# Mutating a nanobody against NrdH-redoxin

The target is NrdH-redoxin from Arthrobacter.

Target sequence: MDPVSGPTPTLELITKNECHLCTDARAVVARVAADLGLAWSETGIDGDAGLTARYGEEIPVVLVDGVPRDFWHIDPVRLRTVLERSMGV

Starting nanobody, numbered sequentially along the chain: QVQLQESGGGLVQPGGSLRLSCAASGRTFKDYTMGWFRQAPGKGREFVASISSKGTLTDYTDSVKGRFTISRDNAKNTMYLQMNNLKPEDTATYYCARASWIGLYDEEEDYDHWGQGTQVTVSS

Predicted complex (target, then binder):
Amino acid sequence: MDPVSGPTPTLELITKNECHLCTDARAVVARVAADLGLAWSETGIDGDAGLTARYGEEIPVVLVDGVPRDFWHIDPVRLRTVLERSMGV
Amino acid sequence: QVQLQESGGGLVQPGGSLRLSCAASGRTFKDYTMGWFRQAPGKGREFVASISSKGTLTDYTDSVKGRFTISRDNAKNTMYLQMNNLKPEDTATYYCARASWIGLYDEEEDYDHWGQGTQVTVSS
């Protein structure tokens, strides 16, 4: 969409199958990312023992620059704050 | 109401190790992200490490990665910081803190309860 300019944080949502909280989390991440002009990605843990061991009890997890910033019920205000800090605004 | 008390600080030679403990009182230790900060004389308080409520997610400031390990034992209401390969620049008062949010955070403003601090001095 927009050209890359300066430092851009990575934004990733870690999910799993059979995850009742993940639908709301996707909506929050998509809305905040759109408001800030950021791309984001989703990674499922299913079939990956390492990701399951690392994140399985906190799904869904939001990672910003690889750091888990929120999980379970994603707070859109807090997520925006963290992303804006990473963007330098 | 939570009260936090650090222990385990001391004087150690460069290359040495210390383990800090943070004992928490109160009913909800296991529900909160916890962190360690440090403050050298004449400097602001800086983030060292944080750990999620279940102990499975951690974050570290770059200067301590690979040398420090944060952990917690929720049955004992205690958080730990294992510090290996200590350097003179690690000299500081170390504080444990409880986050006001459940994610991992590295800003002082994200933490709402603080211990009194324990001194770590790395000197020959």
């Amino acid at each position: 969409m927009d050209p890359v300019s300066g430092p851009t944080p990575t934004l990733e949502l870690i999910t799993k199958n059979e995850c009742h909280l993940c639908t709301d989390a996707r909506a929050v991440v998509a809305r905040v990312a759109a408001d800030l002009g950021l791309a984001w990605s989703e990674t499922g843990i299913d079939g990956d023992a390492g990701l399951t061991a690392r994140y399985g009890e906190e799904i869904p997890v939001v990672l910003v620059d690889g750091v888990p910033r929120d999980f379970w019920h994603i707070d859109p205000v807090r997520l925006r704050t963290v992303l804006e800090r990473s963007m330098g605004v | 109401q939570v009260q936090l008390q650090e222990s385990g600080g001391g004087l150690v030679q460069p290359g040495g190790s210390l383990r800090l403990s943070c004992a928490a009182s109160g009913r909800t230790f296991k529900d909160y992200t916890m962190g360690w900060f440090r403050q050298a004389p004449g400097k602001g308080r800086e983030f060292v490490a944080s750990i999620s409520s279940k102990g499975t997610l951690t974050d570290y400031t770059d200067s301590v990665k690979g040398r420090f390990t944060i952990s917690r034992d929720n049955a004992k209401n205690t958080m730990y910081l294992q510090m290996n390969n200590l350097k003179p620049e690690d000299t500081a008062t170390y504080y444990c803190a409880r986050a006001s949010w459940i994610g991992l955070y590295d800003e002082e403003e994200d933490y709402d309860h603080w211990g009194q601090g324990t001194q770590v001095t790395v000197s020959s």

Every structure and binding effect described here is computed rather than measured.

## 1. Tyr105Lys

In the binder's CDR3 loop, Tyr105 hydrogen-bonds to the backbone of target Arg69 and rests against target Arg78 and Val82. With Tyr105Lys in place, predicted binding falls. The mutant has no reliable bound structure to inspect, but a positive lysine would probably be unwelcome beside these arginines. The starting design remains the parent sequence.

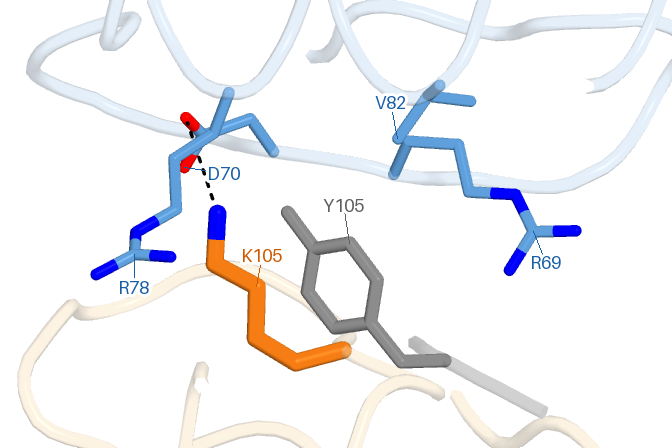
Tyr105Lys, with the old side chain in gray, the new one in orange, and target Arg69, Asp70, Arg78 and Val82 in blue. In every panel, a dashed line is a polar contact in that particular model; the description keeps to bonds found in a majority of the models.

## 2. Trp101Tyr

Binder Trp101, also in CDR3, lies against target Arg78. I'd call Trp101Tyr about neutral for predicted binding. Tyrosine leans on the same arginine, suggesting that either aromatic ring can do this job. The parent sequence keeps its tryptophan.

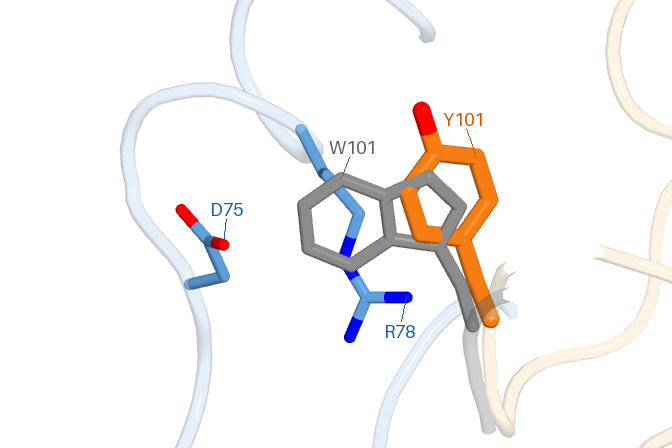
Trp101Tyr beside target Asp75 and Arg78.

## 3. Thr33Asn

Binder Thr33 sits in CDR1 and has no consistent contact with the target. Swapping in Thr33Asn is expected to leave the nanobody a weaker binder. The complex cannot be modelled with confidence, so contacts offer no explanation, and the mutation is dropped.

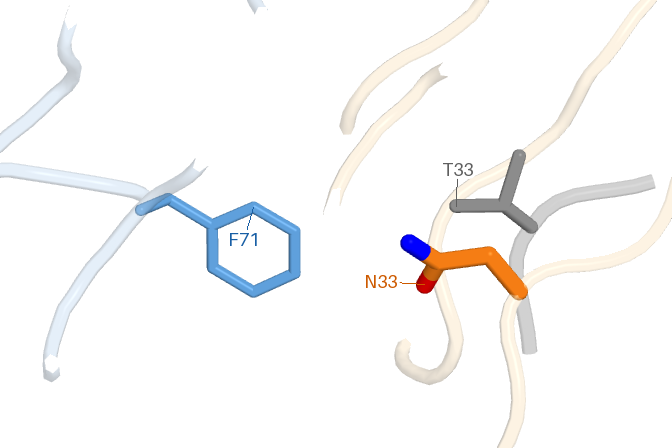
Thr33Asn, shown with target Phe71.

## 4. Tyr105Glu

This mutant puts an acid in place of binder Tyr105, whose partners are target Arg69, Arg78 and Val82. For the Tyr105Glu mutant, the modelled interface binds far better. Glu105 forms salt bridges with both arginines, and elsewhere binder Lys54 gains one with target Glu57. Given the result with lysine, the likely reason is that glutamate complements the local positive charge. This mutant becomes the parent sequence.

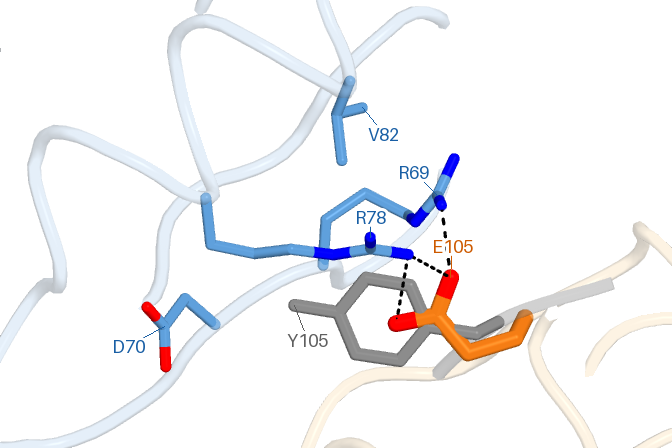
Tyr105Glu among target Arg69, Asp70, Arg78 and Val82.

## 5. Trp101Arg

Here arginine replaces binder Trp101, the ring resting on target Arg78. What happens to predicted binding with Trp101Arg is that it goes down. Arg101 makes a salt bridge with target Asp75, but it also presses its positive charge close to target Arg78. That repulsion, along with the loss of the ring, probably outweighs the new bridge. The parent sequence stands.

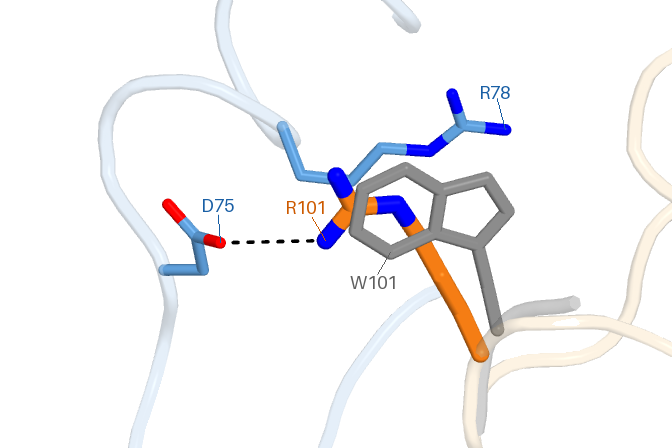
Trp101Arg beside target Asp75 and Arg78.

## 6. Leu57Met/Trp101Gln/Asp110Trp

Binder Leu57, in CDR2, nestles among target Arg54, Tyr55, Glu58, Pro68 and Phe71. In CDR3, Trp101 touches target Arg78, and Asp110 forms salt bridges with target Arg78 and Arg85. Computed affinity after Leu57Met/Trp101Gln/Asp110Trp stands far below that of the parent sequence. No convincing complex emerges. The mutant alters a packed side chain, removes a ring and replaces an acid all at once, so the blame cannot be assigned. None of the three is kept.

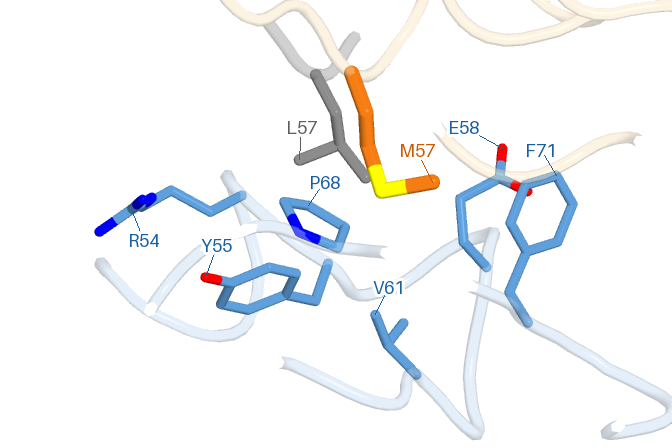
Leu57Met among target Arg54, Tyr55, Glu58, Val61, Pro68 and Phe71.

## 7. Leu57Thr

Binder Leu57 now changes alone, within its cluster around target Tyr55, Pro68 and Phe71. With Leu57Thr in place, predicted binding falls sharply. The nanobody's placement becomes uncertain. Threonine is shorter and more polar than leucine, and presumably cannot cover this largely hydrophobic patch. Leucine stays.

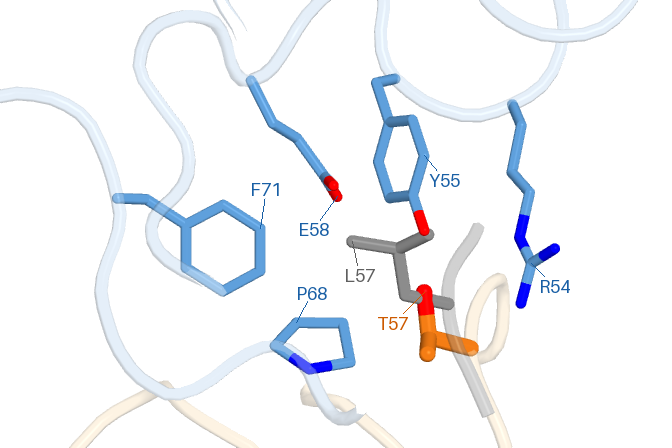
Leu57Thr among target Arg54, Tyr55, Glu58, Pro68 and Phe71.

## 8. Gly103Leu

Binder Gly103, in CDR3, only grazes the target strand from Pro68 to Phe71. I'd call Gly103Leu a heavy loser for predicted binding. There is no dependable bound structure. Glycine's lack of a side chain may be what lets the loop approach the strand, where neighbouring binder Leu104 makes backbone hydrogen bonds. Glycine is retained.

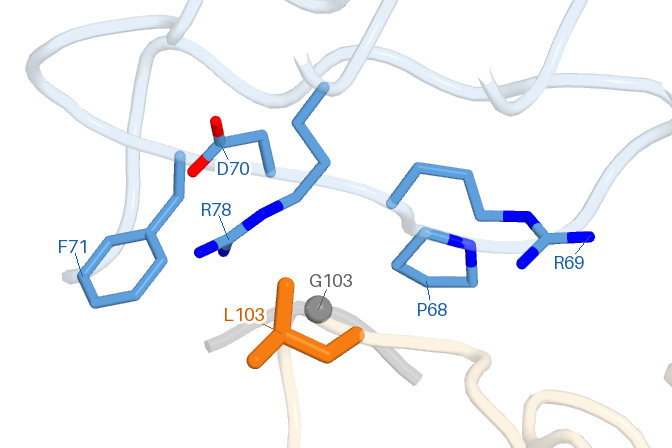
Gly103Leu with target Pro68, Arg69, Asp70, Phe71 and Arg78.

## 9. Trp101Tyr

Tyrosine again replaces binder Trp101 against target Arg78, this time in a parent sequence carrying Glu105. Swapping in Trp101Tyr is predicted to leave the nanobody a stronger binder. Tyr101 touches the same arginine, so the contacts do not explain the gain. Since the mutation is about neutral alongside binder Tyr105, its value seems to depend on its surroundings. Tyr101 joins the parent sequence.

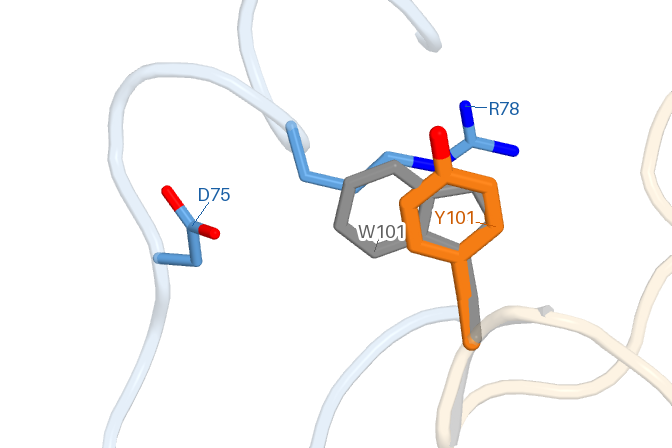
Trp101Tyr, shown with target Asp75 and Arg78.

## 10. Thr33Asn/Lys54Arg/Ile102Asn

On the binder, Thr33 has no regular target partner, Lys54 in CDR2 lies against target Glu57 and Trp72, and Ile102 in CDR3 rests on target Phe71 and Trp72. For the Thr33Asn/Lys54Arg/Ile102Asn mutant, the modelled interface binds worse.

Arg54 forms salt bridges with target Glu57 and Glu58. Asn102 hydrogen-bonds to target Asp70 and the backbone of target Phe71, while Asn33 makes no lasting contact. Neither Arg54 nor Asn102 keeps the contact with target Trp72, but the cause of the decline is unclear. Extra polar bonds evidently do not guarantee a better prediction, and the parent sequence is unchanged.

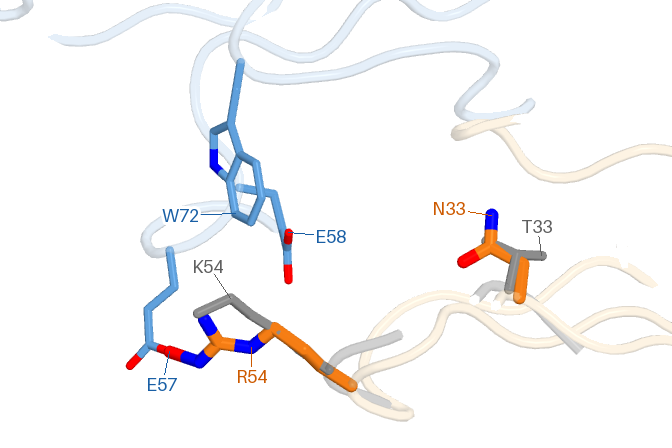
Lys54Arg and Thr33Asn, shown with target Glu57, Glu58 and Trp72.

## 11. Asp31His

Binder Asp31, in CDR1, makes no persistent contact with the target. With Asp31His, predicted binding goes down. Histidine finds no partner either, so the contacts leave this result unexplained. Aspartate stays.

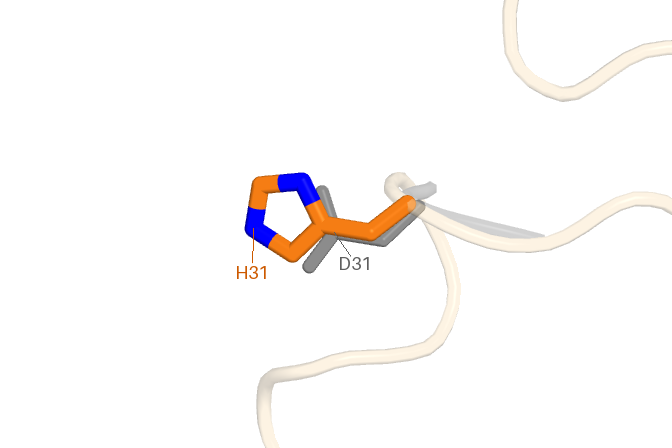
Asp31His, with no target residue close enough to be drawn.

## 12. Asp110Glu

This mutation lengthens binder Asp110, which pairs with target Arg78 and Arg85, by one methylene group. Predicted affinity after Asp110Glu stands far below that of the parent sequence. Yet Glu110 keeps both salt bridges and adds packing against target Arg85, so the contacts do not account for the loss. Perhaps the longer, more flexible side chain is costlier to hold in position. The mutation is discarded.

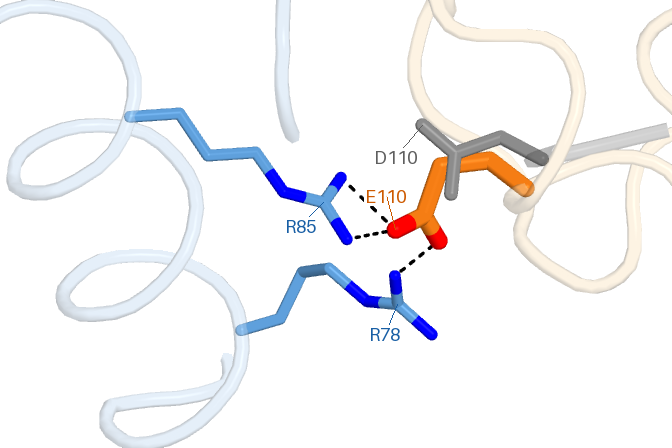
Asp110Glu beside target Arg78 and Arg85.

## 13. Glu109Ile

Binder Glu109, in CDR3, has its own salt bridge with target Arg85. With Glu109Ile in place, computed binding falls. Isoleucine merely brushes the arginine. Binder Glu107 picks up a salt bridge to it, but apparently cannot make up for the missing acid. The parent sequence keeps Glu109.

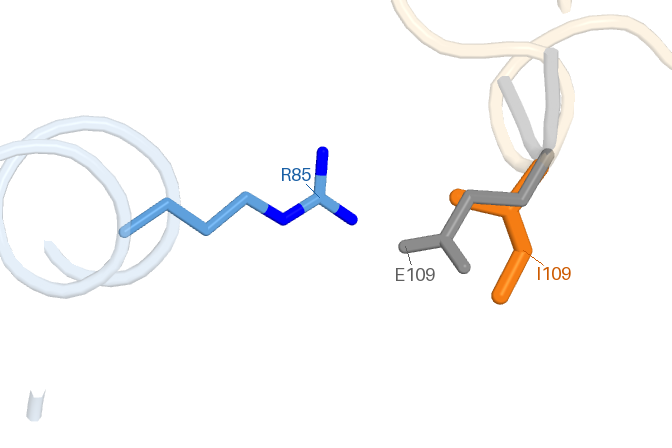
Glu109Ile beside target Arg85.

## 14. Thr33Asn/Ile102Asn/Glu105His

In the parent sequence, Thr33 lacks a stable target contact, Ile102 touches target Phe71 and Trp72, and Glu105 forms salt bridges with target Arg69 and Arg78. I'd call Thr33Asn/Ile102Asn/Glu105His a big winner for predicted binding, and all three mutations are carried forward.

Asn33 just reaches target Phe71. Asn102 rests on that residue and hydrogen-bonds to its backbone and to target Asp70, while His105 hydrogen-bonds to target Arg78. Elsewhere in the binder, Asp106 takes over the salt bridge with target Arg69, Ser52 settles against target Phe71, and Glu109 adds packing with target Arg85.

This rearranged polar network may fit the target better, though no single mutation can take the credit. Mutant 10 has the same parent sequence and both asparagines, so the gap between them comes from keeping Lys54, adding His105, or both.

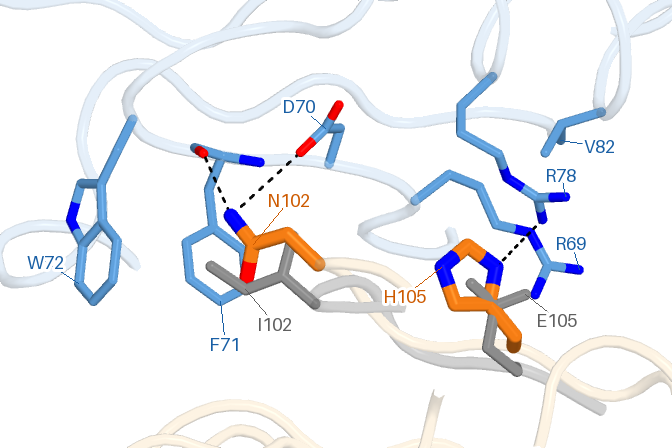
Ile102Asn and Glu105His with target Arg69, Asp70, Phe71, Trp72, Arg78 and Val82.

## 15. Asp59Tyr

Binder Asp59, in CDR2, sits against target Val67. Swapping in Asp59Tyr is expected to leave the nanobody a weaker binder. Tyr59 still touches the valine, but CDR3 loses contacts: the hydrogen bonds from Asn102 to target Asp70 and from His105 to target Arg78, and the packing of Glu109 against target Arg85. The bulky ring may shift how the nanobody sits. Aspartate is retained.

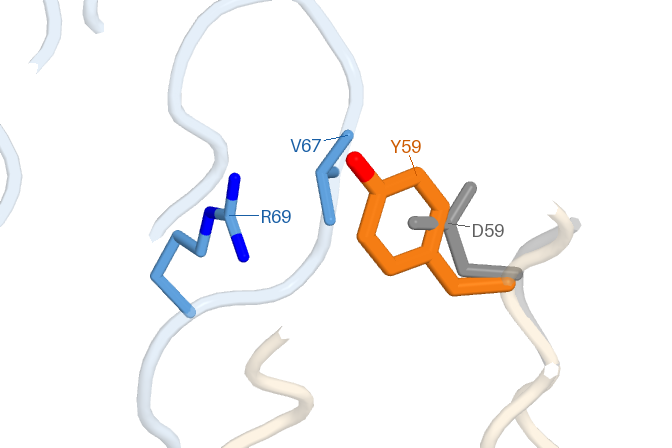
Asp59Tyr beside target Val67 and Arg69.

## 16. Gly103Ala

This mutation adds a methyl group to binder Gly103, which skims target Pro68 through Phe71. For the Gly103Ala mutant, the modelled interface binds far worse. As with leucine, no trustworthy complex results. Either there is no room for a side chain, or the loop may need a backbone shape that glycine adopts most easily. Glycine stays.

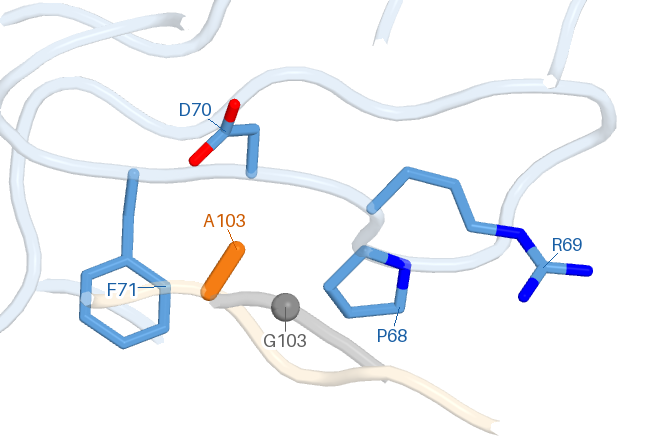
Gly103Ala with target Pro68, Arg69, Asp70 and Phe71.

## The final design and what the target wants

The best design is mutant 14, which carries Thr33Asn/Trp101Tyr/Ile102Asn/Tyr105His relative to the start. It is predicted to bind far better than the starting nanobody, and its interface is modelled with confidence.

Final sequence: QVQLQESGGGLVQPGGSLRLSCAASGRTFKDYNMGWFRQAPGKGREFVASISSKGTLTDYTDSVKGRFTISRDNAKNTMYLQMNNLKPEDTATYYCARASYNGLHDEEEDYDHWGQGTQVTVSS

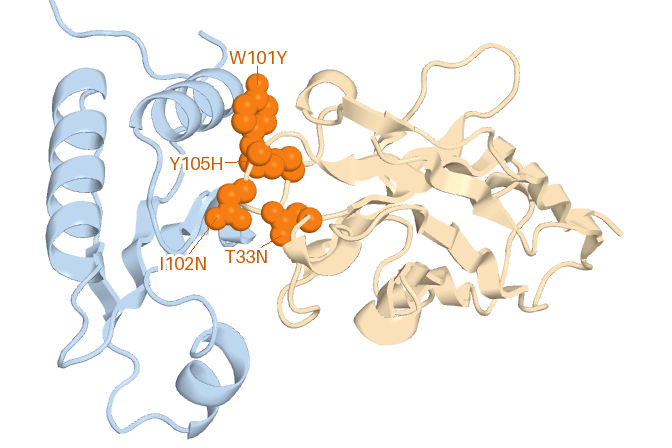
The whole final complex, with the target in pale blue, the binder in pale orange, and side chains that differ from the start as orange spheres.

The predictions favor a CDR3 that complements target Arg69, Arg78 and Arg85. In the final binder, Asp106, Glu109 and Asp110 supply the negative charge, with aspartate strongly preferred over glutamate at 110. Binder position 101 suits an aromatic ring, and 105 suits a polar partner for arginine: glutamate, or histidine in the company of Asn33 and Asn102.

They also favor a close approach to the target strand from Pro68 to Phe71, using binder Gly103, the backbone of Leu104 and, in the final combination, the hydrogen bonds of Asn102. In CDR2, hydrophobic Leu57 covers target Tyr55, Pro68 and Phe71, while Lys54 and Thr56 meet the target's acidic loop.

The changes to avoid in the binder, by these predictions, are a positive charge at 101 or 105, a side chain at 103, a small polar residue at 57, a bulky ring at 59 and loss of the acid at 109.